# Fitting a helical minibinder to a polysaccharide deacetylase

A surface that mixes acids, bases and small nonpolar patches poses an awkward chemical problem: a binder has to cover the nonpolar atoms while leaving nearby charges either paired or in contact with water. Here that surface was a largely helical site on a polysaccharide deacetylase family protein from Actinomycetota, and the binder had 63 residues. All structures and binding effects came from computation, not measurement.

Target sequence: MPSYQQQLASSQARARFPGRETAGNKGVVLTFDDGPDPDSTPAVLDALDQSSIAAVFFLVGEQLLRNQALGREIAMRGHEVALHGFEHFHHADEPSFRARDDLPKGLGALEVACGVRPTRYRPPYGVFGEGSWEACAKLELEPVYWSAWGLDWEDIHAERIAELVARDLEPGAIVLLHDSPRYAPRASAAPTAAAIPLIAEATREKGLDFTGLP

Starting binder: MRSRRERLENIIEVMKEDVQEIIEEIKKLMKKGGEENPKEIKRLIKELEEKLRIIELLEKMLQ

Modelled complex:
């Protein structure tokens, strides 16, 4: 079985299906995949508020339909709501039509639940297939990757997550984190929530601050 | 950029195309003898129901 990290899109795959890897400005963008999760997303939201950070949440449509009020809370707190498909699966492992059909279903769920218009998409693991690439374009969604990460799909402490993020901080960094453990081999997202103030401190000590996606 | 109404209509249209494709696949499986593919037919029916439910909700948003 490939590890979680081995399932992430390679640089070659991202060259084939290009998308936004940086914000292209002087800010740092925190992004969170896999929510909303009633067991963990609230702690992430509280930590973002306490650190004065507005972030981007790539939401899974089926989880959003089960937790619609929490999805609206993300938007009401000033964060961007974006699409992470309807189901969380690796598009390279499935027929092209399944990945293609997943995007409009997920986008429909976001419109129903949140009443906002998502314009950005990140596929599970960052992996497009031909079908999901075509659907992404047809639905006028911007593909978004990352340029920094916290390795927070692993059972590691908040301090380690923050250290890993800090290694790759540059102006315009898009940081990959997760507000849910649901699709990862870790037991809890609490370390991610605890890492947020540490990431805020490290970022601001470098003379950078947080923005949304342009 | 498209208006919100135009974007909702586009989502609905794409999903309706998906629904038609699912219906055609079910027809093909029934023609081959549905007893050979009962799990796949059940899966496709469930997917159809989910898509139709979302389409209905989106259409209500258009008034």
């Amino acid at each position: 079985m490939p590890s979680y990290q081995q399932q992430l899109a390679s640089s070659q795959a991202r060259a084939r299906f290009p998308g936004r890897e940086t914000a292209g400005n002087k800010g740092v963008v925190l992004t969170f995949d896999d929510g909303p999760d009633p067991d963990s997303t609230p702690a992430v939201l509280d930590a973002l508020d306490q650190s004065s950070i507005a972030a981007v949440f790539f939401l899974v449509g089926e989880q959003l339909l089960r937790n619609q009020a929490l999805g609206r809370e993300i938007a009401m707190r000033g964060h961007e709501v974006a699409l992470h498909g309807f189901e969380h699966f690796h598009h390279a492992d499935e027929p092209s039509f399944r990945a293609r059909d997943d995007l409009p279903k997920g986008l429909g769920a976001l419109e129903v639940a949140c009443g906002v218009r998502p314009t950005r998409y990140r596929p599970p693991y960052g992996v497009f297939g031909e079908g999901s690439w075509e659907a992404c374009a047809k639905l006028e969604l911007e593909p978004v990757y990352w340029s920094a990460w916290g390795l927070d799909w692993e059972d590691i402490h908040a301090e380690r997550i923050a250290e890993l993020v800090a290694r790759d901080l540059e102006p315009g960094a898009i940081v990959l984190l997760h507000d849910s453990p649901r699709y990862a081999p870790r037991a809890s997202a609490a370390p991610t929530a605890a890492a947020i103030p540490l990431i805020a401190e490290a970022t601001r000590e470098k003379g950078l601050d947080f923005t949304g996606l342009p | 950029m498209r208006s919100r109404r135009e974007r909702l209509e586009n989502i609905i249209e794409v999903m309706k195309e998906d629904v038609q494709e699912i219906i055609e696949e079910i027809k093909k499986l029934m023609k081959k003898g549905g007893e050979e593919n009962p799990k796949e037919i059940k899966r496709l029916i469930k997917e159809l129901e989910e898509k139709l439910r979302i389409i209905e909700l989106l259409e209500k948003m258009l008034q």

Each step made replacements in the running best, which at first was the starting binder.

## 1. M15L

In silico, M15L lowered affinity for the target. M15, on binder helix 1, had rested against target P104 and K105. The variant could not be placed reliably, so the contacts did not show why the shorter, branched leucine fared worse. It was dropped.

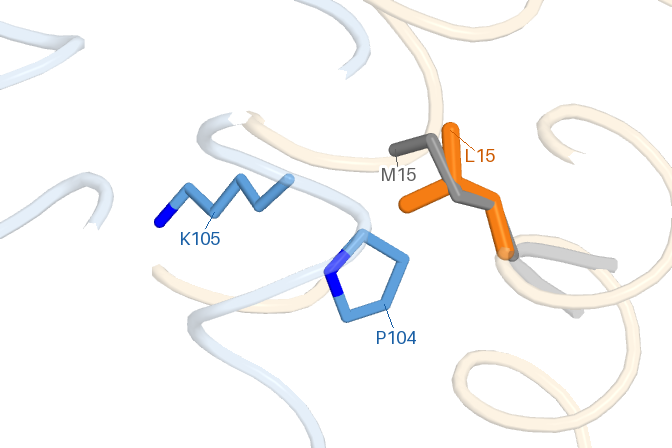
M15L beside target P104 and K105, with the old side chain gray, the new one orange and target residues blue. The close-ups each come from a single predicted structure, whose polar contacts are dashed; the description keeps to bonds found in a majority of the models.

## 2. D18A, E24K, I54V

The predicted outcome for D18A, E24K and I54V, against the running best, was a loss. Binder D18 had sat by the like-charged target D101, I54 had covered target K105 and G108, and E24 had no lasting partner. With no dependable pose, the cause remained unresolved, and none was kept.

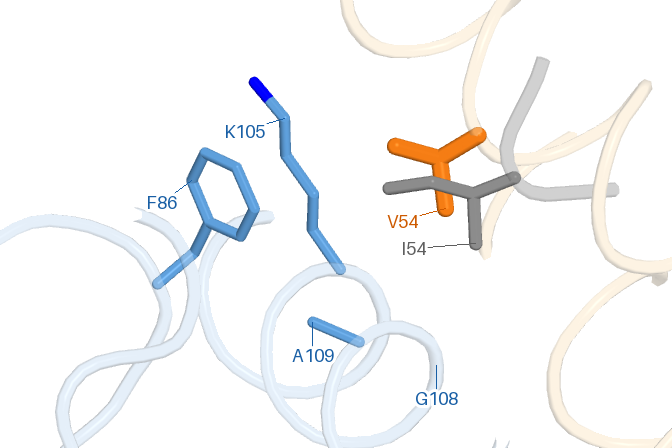
I54V with target F86, K105, G108 and A109.

## 3. E47I

Bottom line on E47I: poorer predicted binding. E47, on binder helix 2, had formed a salt bridge with target K105. Isoleucine could not supply that charge, a plausible cause, although the variant's placement was uncertain. Glutamate stayed.

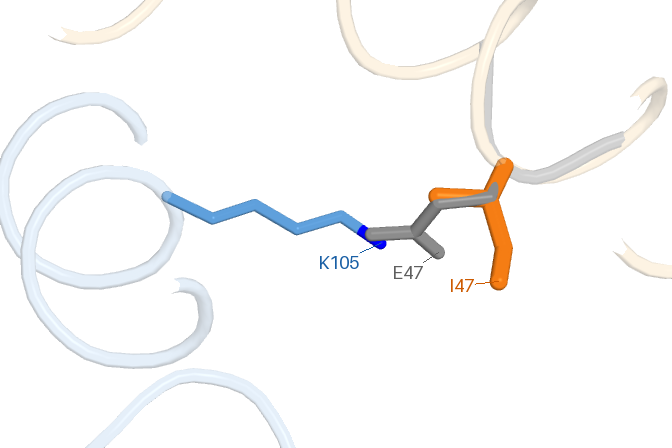
E47I near target K105, overlaid on the earlier design's pose.

## 4. L58Y

With L58Y made, the binder was predicted to bind worse. L58, on helix 2, had lain over target G108 and V112. A larger, polar-tipped ring may have fitted poorly so near the target backbone, but no trustworthy pose emerged to check this. Leucine stayed.

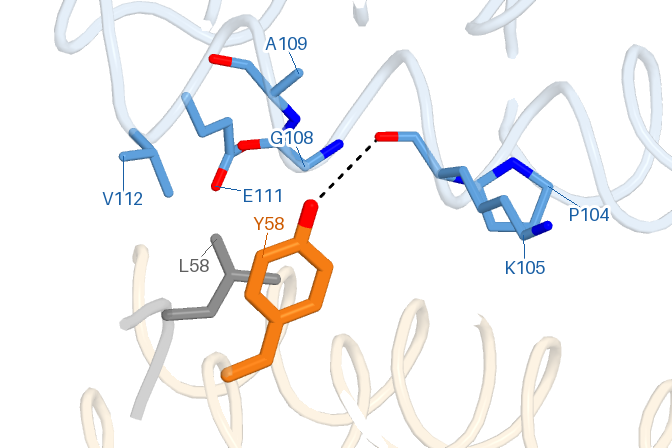
L58Y with target K105, G108, E111 and V112.

## 5. R7M, E17M, E50Q

The R7M, E17M, E50Q variant bound worse in the model. Binder R7 had hydrogen-bonded to the target P118 backbone, while E17 and E50 had paired with target K138 and K105. Neutral side chains ruled out those salt bridges, but no replacement was isolated and the pose was unsettled. The set was discarded.

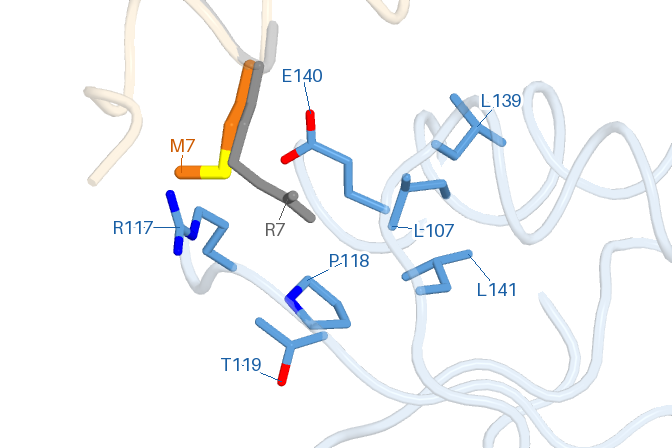
R7M near target R117, P118 and E140, overlaid on the earlier design's pose.

## 6. V14D, M15D, M61N

The takeaway for V14D, M15D and M61N: predicted binding deteriorated. Binder V14 and M15 had met target P104, and M61 had met target E111 and V112. Burying polar groups there was probably costly, though the variant found no convincing position. The starting binder remained the running best.

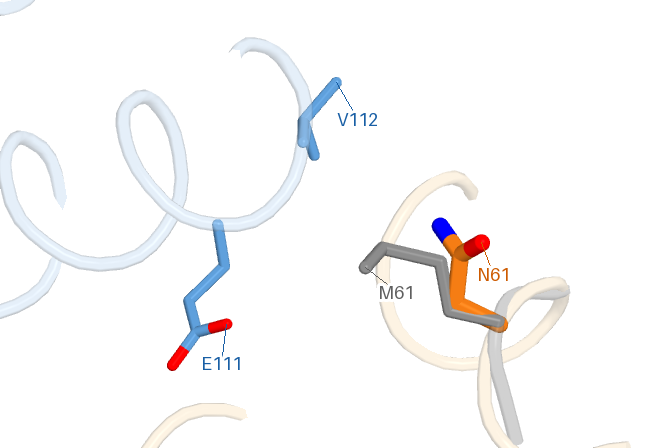
M61N near target E111 and V112, overlaid on the earlier design's pose.

## 7. M1R, I22M, K51S

In silico, M1R, I22M and K51S greatly raised affinity and gave a new running best. On helix 1, M22 reached target D101, where isoleucine had made no regular contact. On helix 2, S51 gave up lysine's hydrogen bond to the target D101 backbone and only grazed target K105. Binder position 1 stayed disengaged.

Elsewhere, binder E25 and L44 met target F97 and binder D18 paired with target R100, while binder E47 lost its salt bridge to target K105. A longer side chain at 22 and a shorter one at 51 may have let the helices settle toward target F97, but the credit belonged to the set.

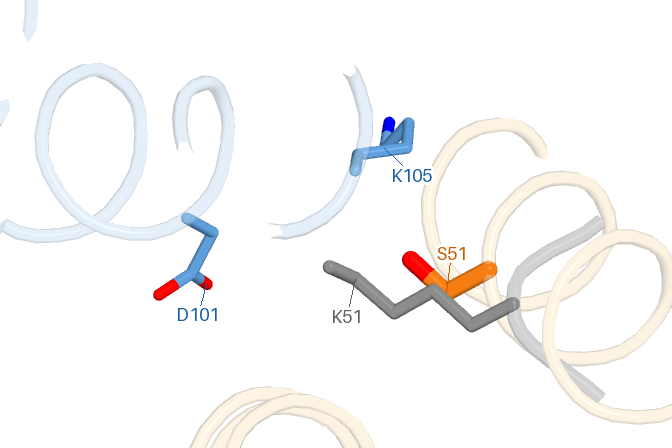
K51S with target D101 and K105.

## 8. V14M, M15L, I54V

The computed outcome for V14M, M15L and I54V, against the running best, was a gain. Binder V14 had touched only target P104, whereas the flexible methionine also reached A135, K138 and L139. L15 kept target P104 and K105, and V54 retreated from target L65, F86 and K105, retaining G108. Binder E17 lost its salt bridge to target K138.

The wider packing at 14 plausibly outweighed these losses, and all three were carried forward. M15L had lost on its own in step 1, so its contribution here was unclear.

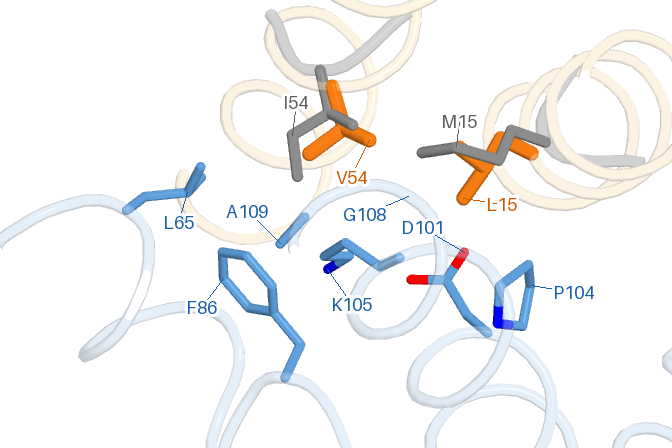
I54V and M15L with target L65, F86, P104, K105 and G108.

## 9. D18A

Bottom line on D18A: improved predicted binding. D18, on helix 1, had paired with target R100 but also pressed its negative charge against target D101. Alanine kept the contact with D101, and binder R2 and R7 gained salt bridges to target E140 and E111. Relieving the repulsion was apparently worth more than the lost pairing. A18 joined the running best.

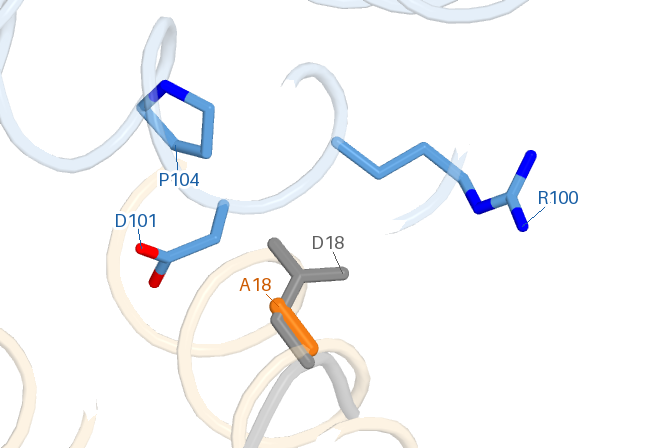
D18A with target R100, D101 and P104.

## 10. E50Y, V54A, L57Q

With E50Y, V54A and L57Q made, the binder was expected to bind far worse. Y50 traded a salt bridge with target K105 for a backbone hydrogen bond and wider packing that included target L65. A54 lost target K105 and G108, while Q57 still met target V112. A gap beneath helix 2 at position 54 was one possible cause. All three were rejected.

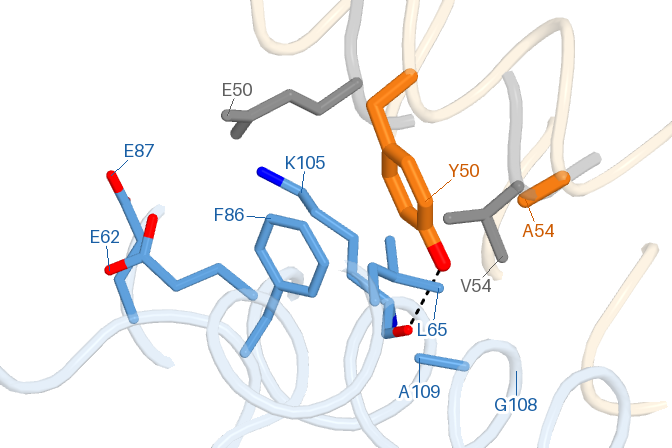
E50Y and V54A with target L65, F86, K105 and G108.

## 11. R7D, E50Q, M61L

The R7D, E50Q, M61L variant was modelled to bind about as well. Binder R7 had attracted target E111 and faced the like-charged R117, and aspartate reversed those relationships. Q50 held target K105 by a hydrogen bond instead of a salt bridge, shedding repulsion from target E62 and E87. L61 merely brushed target E111 and V112. These trades may have cancelled, and the running best stood.

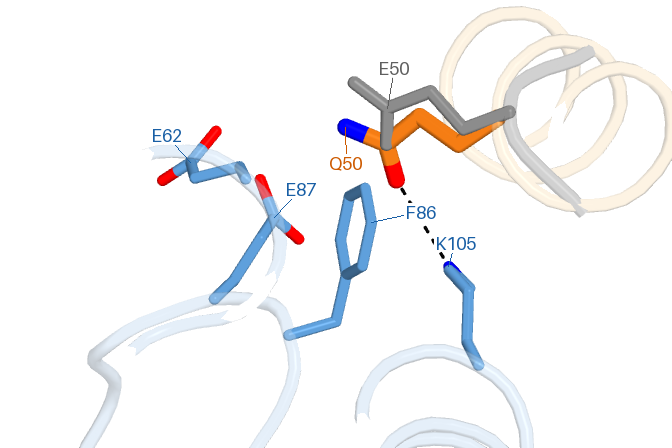
E50Q with target E62, F86, E87 and K105.

## 12. R1D, N10I, E25L

The takeaway for R1D, N10I and E25L: predicted binding held steady. D1 removed a positive charge near target R117 without finding a partner. I10 exchanged a hydrogen bond to the target K138 backbone for faint contact with L139, and L25 lay against target F97 as glutamate had. None was adopted.

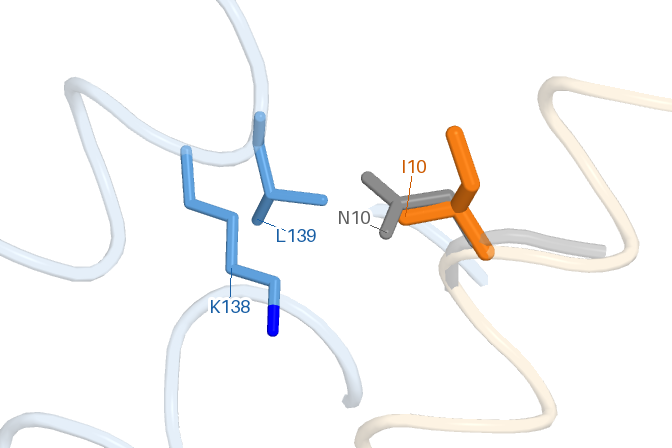
N10I with target K138 and L139.

## 13. E21A, R43L, S51L

In silico, E21A, R43L and S51L sharply lowered affinity. A21 lost both the salt bridge to target R100 and contact with F97, and L43 no longer reached target R98. L51 leaned on target K105 but could not reproduce the hydrogen bonds that serine by then made to D101 and K105. Depriving these charged residues of polar partners probably hurt, and the set was dropped.

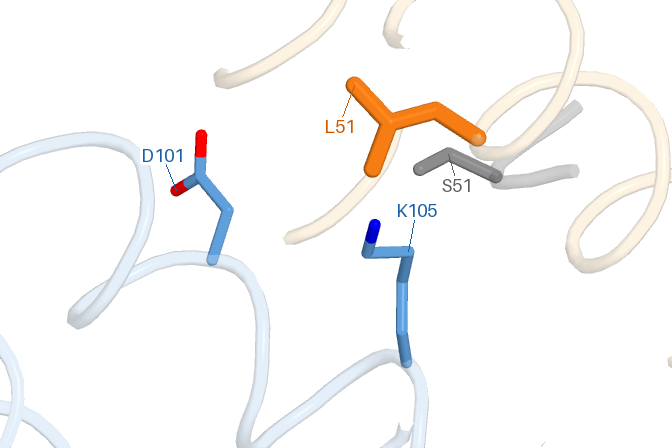
S51L with target D101 and K105.

## 14. R7M, M22L, V54T

The predicted outcome for R7M, M22L and V54T, against the running best, was a large loss. M7 forfeited the salt bridge to target E111. L22 fell short of target F97 and D101, and binder L44 also left F97. T54 kept target G108 but lost K105, bringing a hydroxyl to a formerly nonpolar position. Any of these could have contributed, and none was kept.

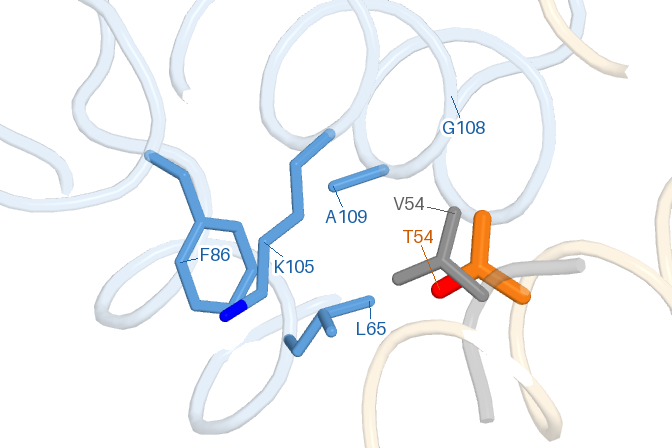
V54T with target L65, F86, K105 and G108.

## 15. K27E, E47I, L57E

Bottom line on K27E, E47I and L57E: predicted binding was essentially unaffected. Binder position 27 remained clear of the target, and E57 met target V112 as leucine had. I47 lost a salt bridge to target R98 but escaped the like charges of E87 and D101, perhaps an even exchange. The running best was unchanged.

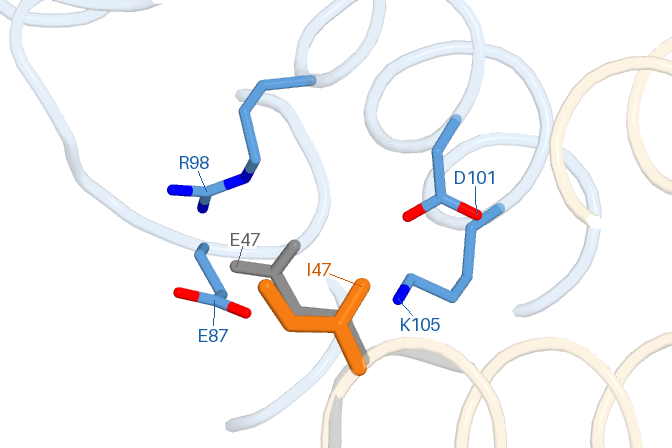
E47I with target E87, R98, D101 and K105.

## 16. R7Y, L15Y, A18L

With R7Y, L15Y and A18L made, the binder bound far worse in the model. Y7 touched target E111 without arginine's salt bridge, Y15 left target P104 for K105 and G108, and L18 extended to target K105. The whole binder shifted, and its I11 and M14 lost target P104 and A135, respectively. Extra bulk seemed to have unseated helix 1, and the variant was set aside.

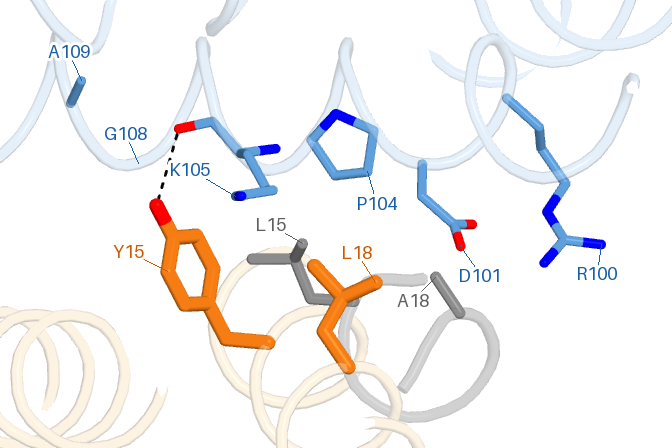
L15Y and A18L with target D101, P104, K105 and G108.

## 17. E9K, E47I, L57K

The E9K, E47I, L57K variant was predicted to bind about as well. Binder position 9 had no stable contact before or after, I47 again rested on target R98 without a salt bridge, and K57 still met target V112. Either charge had now been tolerated at 57, suggesting that the side chain's carbon stem supplied the contact. Nothing was carried forward.

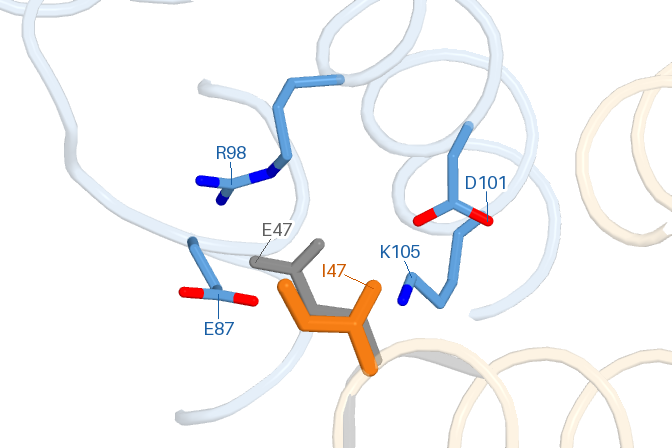
E47I among target E87, R98, D101 and K105.

## 18. E47I

The takeaway for E47I alone: computed binding held steady, and glutamate stayed. Isoleucine kept the backbone hydrogen bond to target K105, losing the R98 salt bridge along with the repulsion from E87 and D101. The same replacement had lost in step 3, when glutamate paired with target K105 and had no close target acids. Its cost therefore appeared to depend on its neighbours.

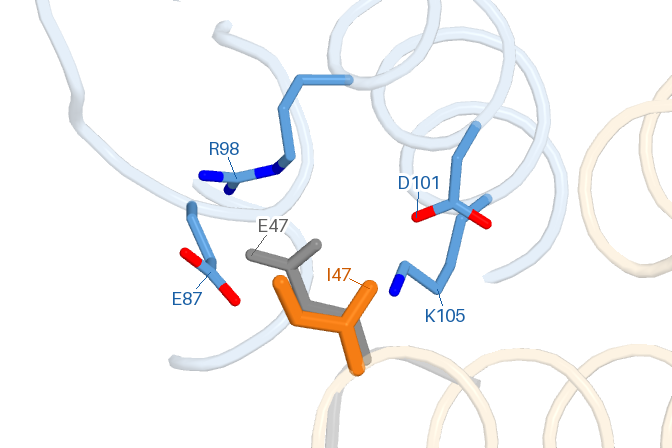
E47I beside target E87, R98, D101 and K105.

## The final design and what the target wants

The overall best came from step 9 and carried M1R, V14M, M15L, D18A, I22M, K51S and I54V. It was predicted to bind far better than the start, with a confidently modelled interface.

Final binder: RRSRRERLENIIEMLKEAVQEMIEEIKKLMKKGGEENPKEIKRLIKELEESLRVIELLEKMLQ

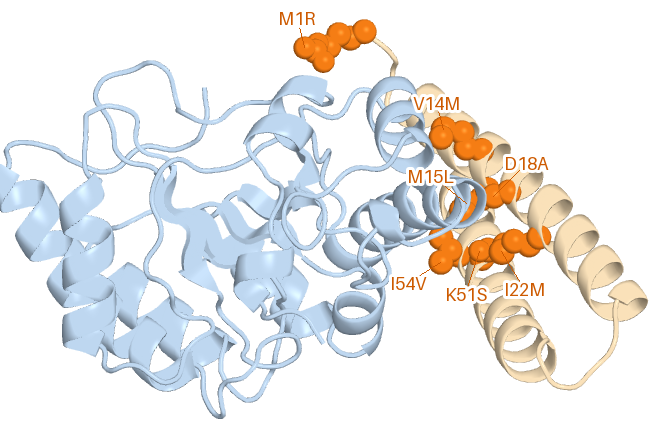
The final complex, with the target pale blue, the binder pale orange and side chains that differ from the start as orange spheres.

The predictions favored a nonpolar core of closely matched size. On binder helix 1, I11, M14 and L15 surrounded target P104, a small, uncharged A18 faced target D101, and a long, flexible M22 reached target F97, as did L44 from helix 2. Further along helix 2, V54, L58 and M61 covered the target around G108 and V112. Polar support came from binder E21 pairing with target R100, and from a small hydrogen-bonding S51 beside target D101 and K105. Binder positions 25, 47 and 57 were permissive in this setting.

The predictions disfavored an acid at binder position 18 and tyrosine at 58. Less certainly, because these replacements came in groups, they argued against bulk at 15 and 18, acids at 14 and 15, branched side chains at 22, alanine or threonine at 54, and nonpolar residues at 21 and 51.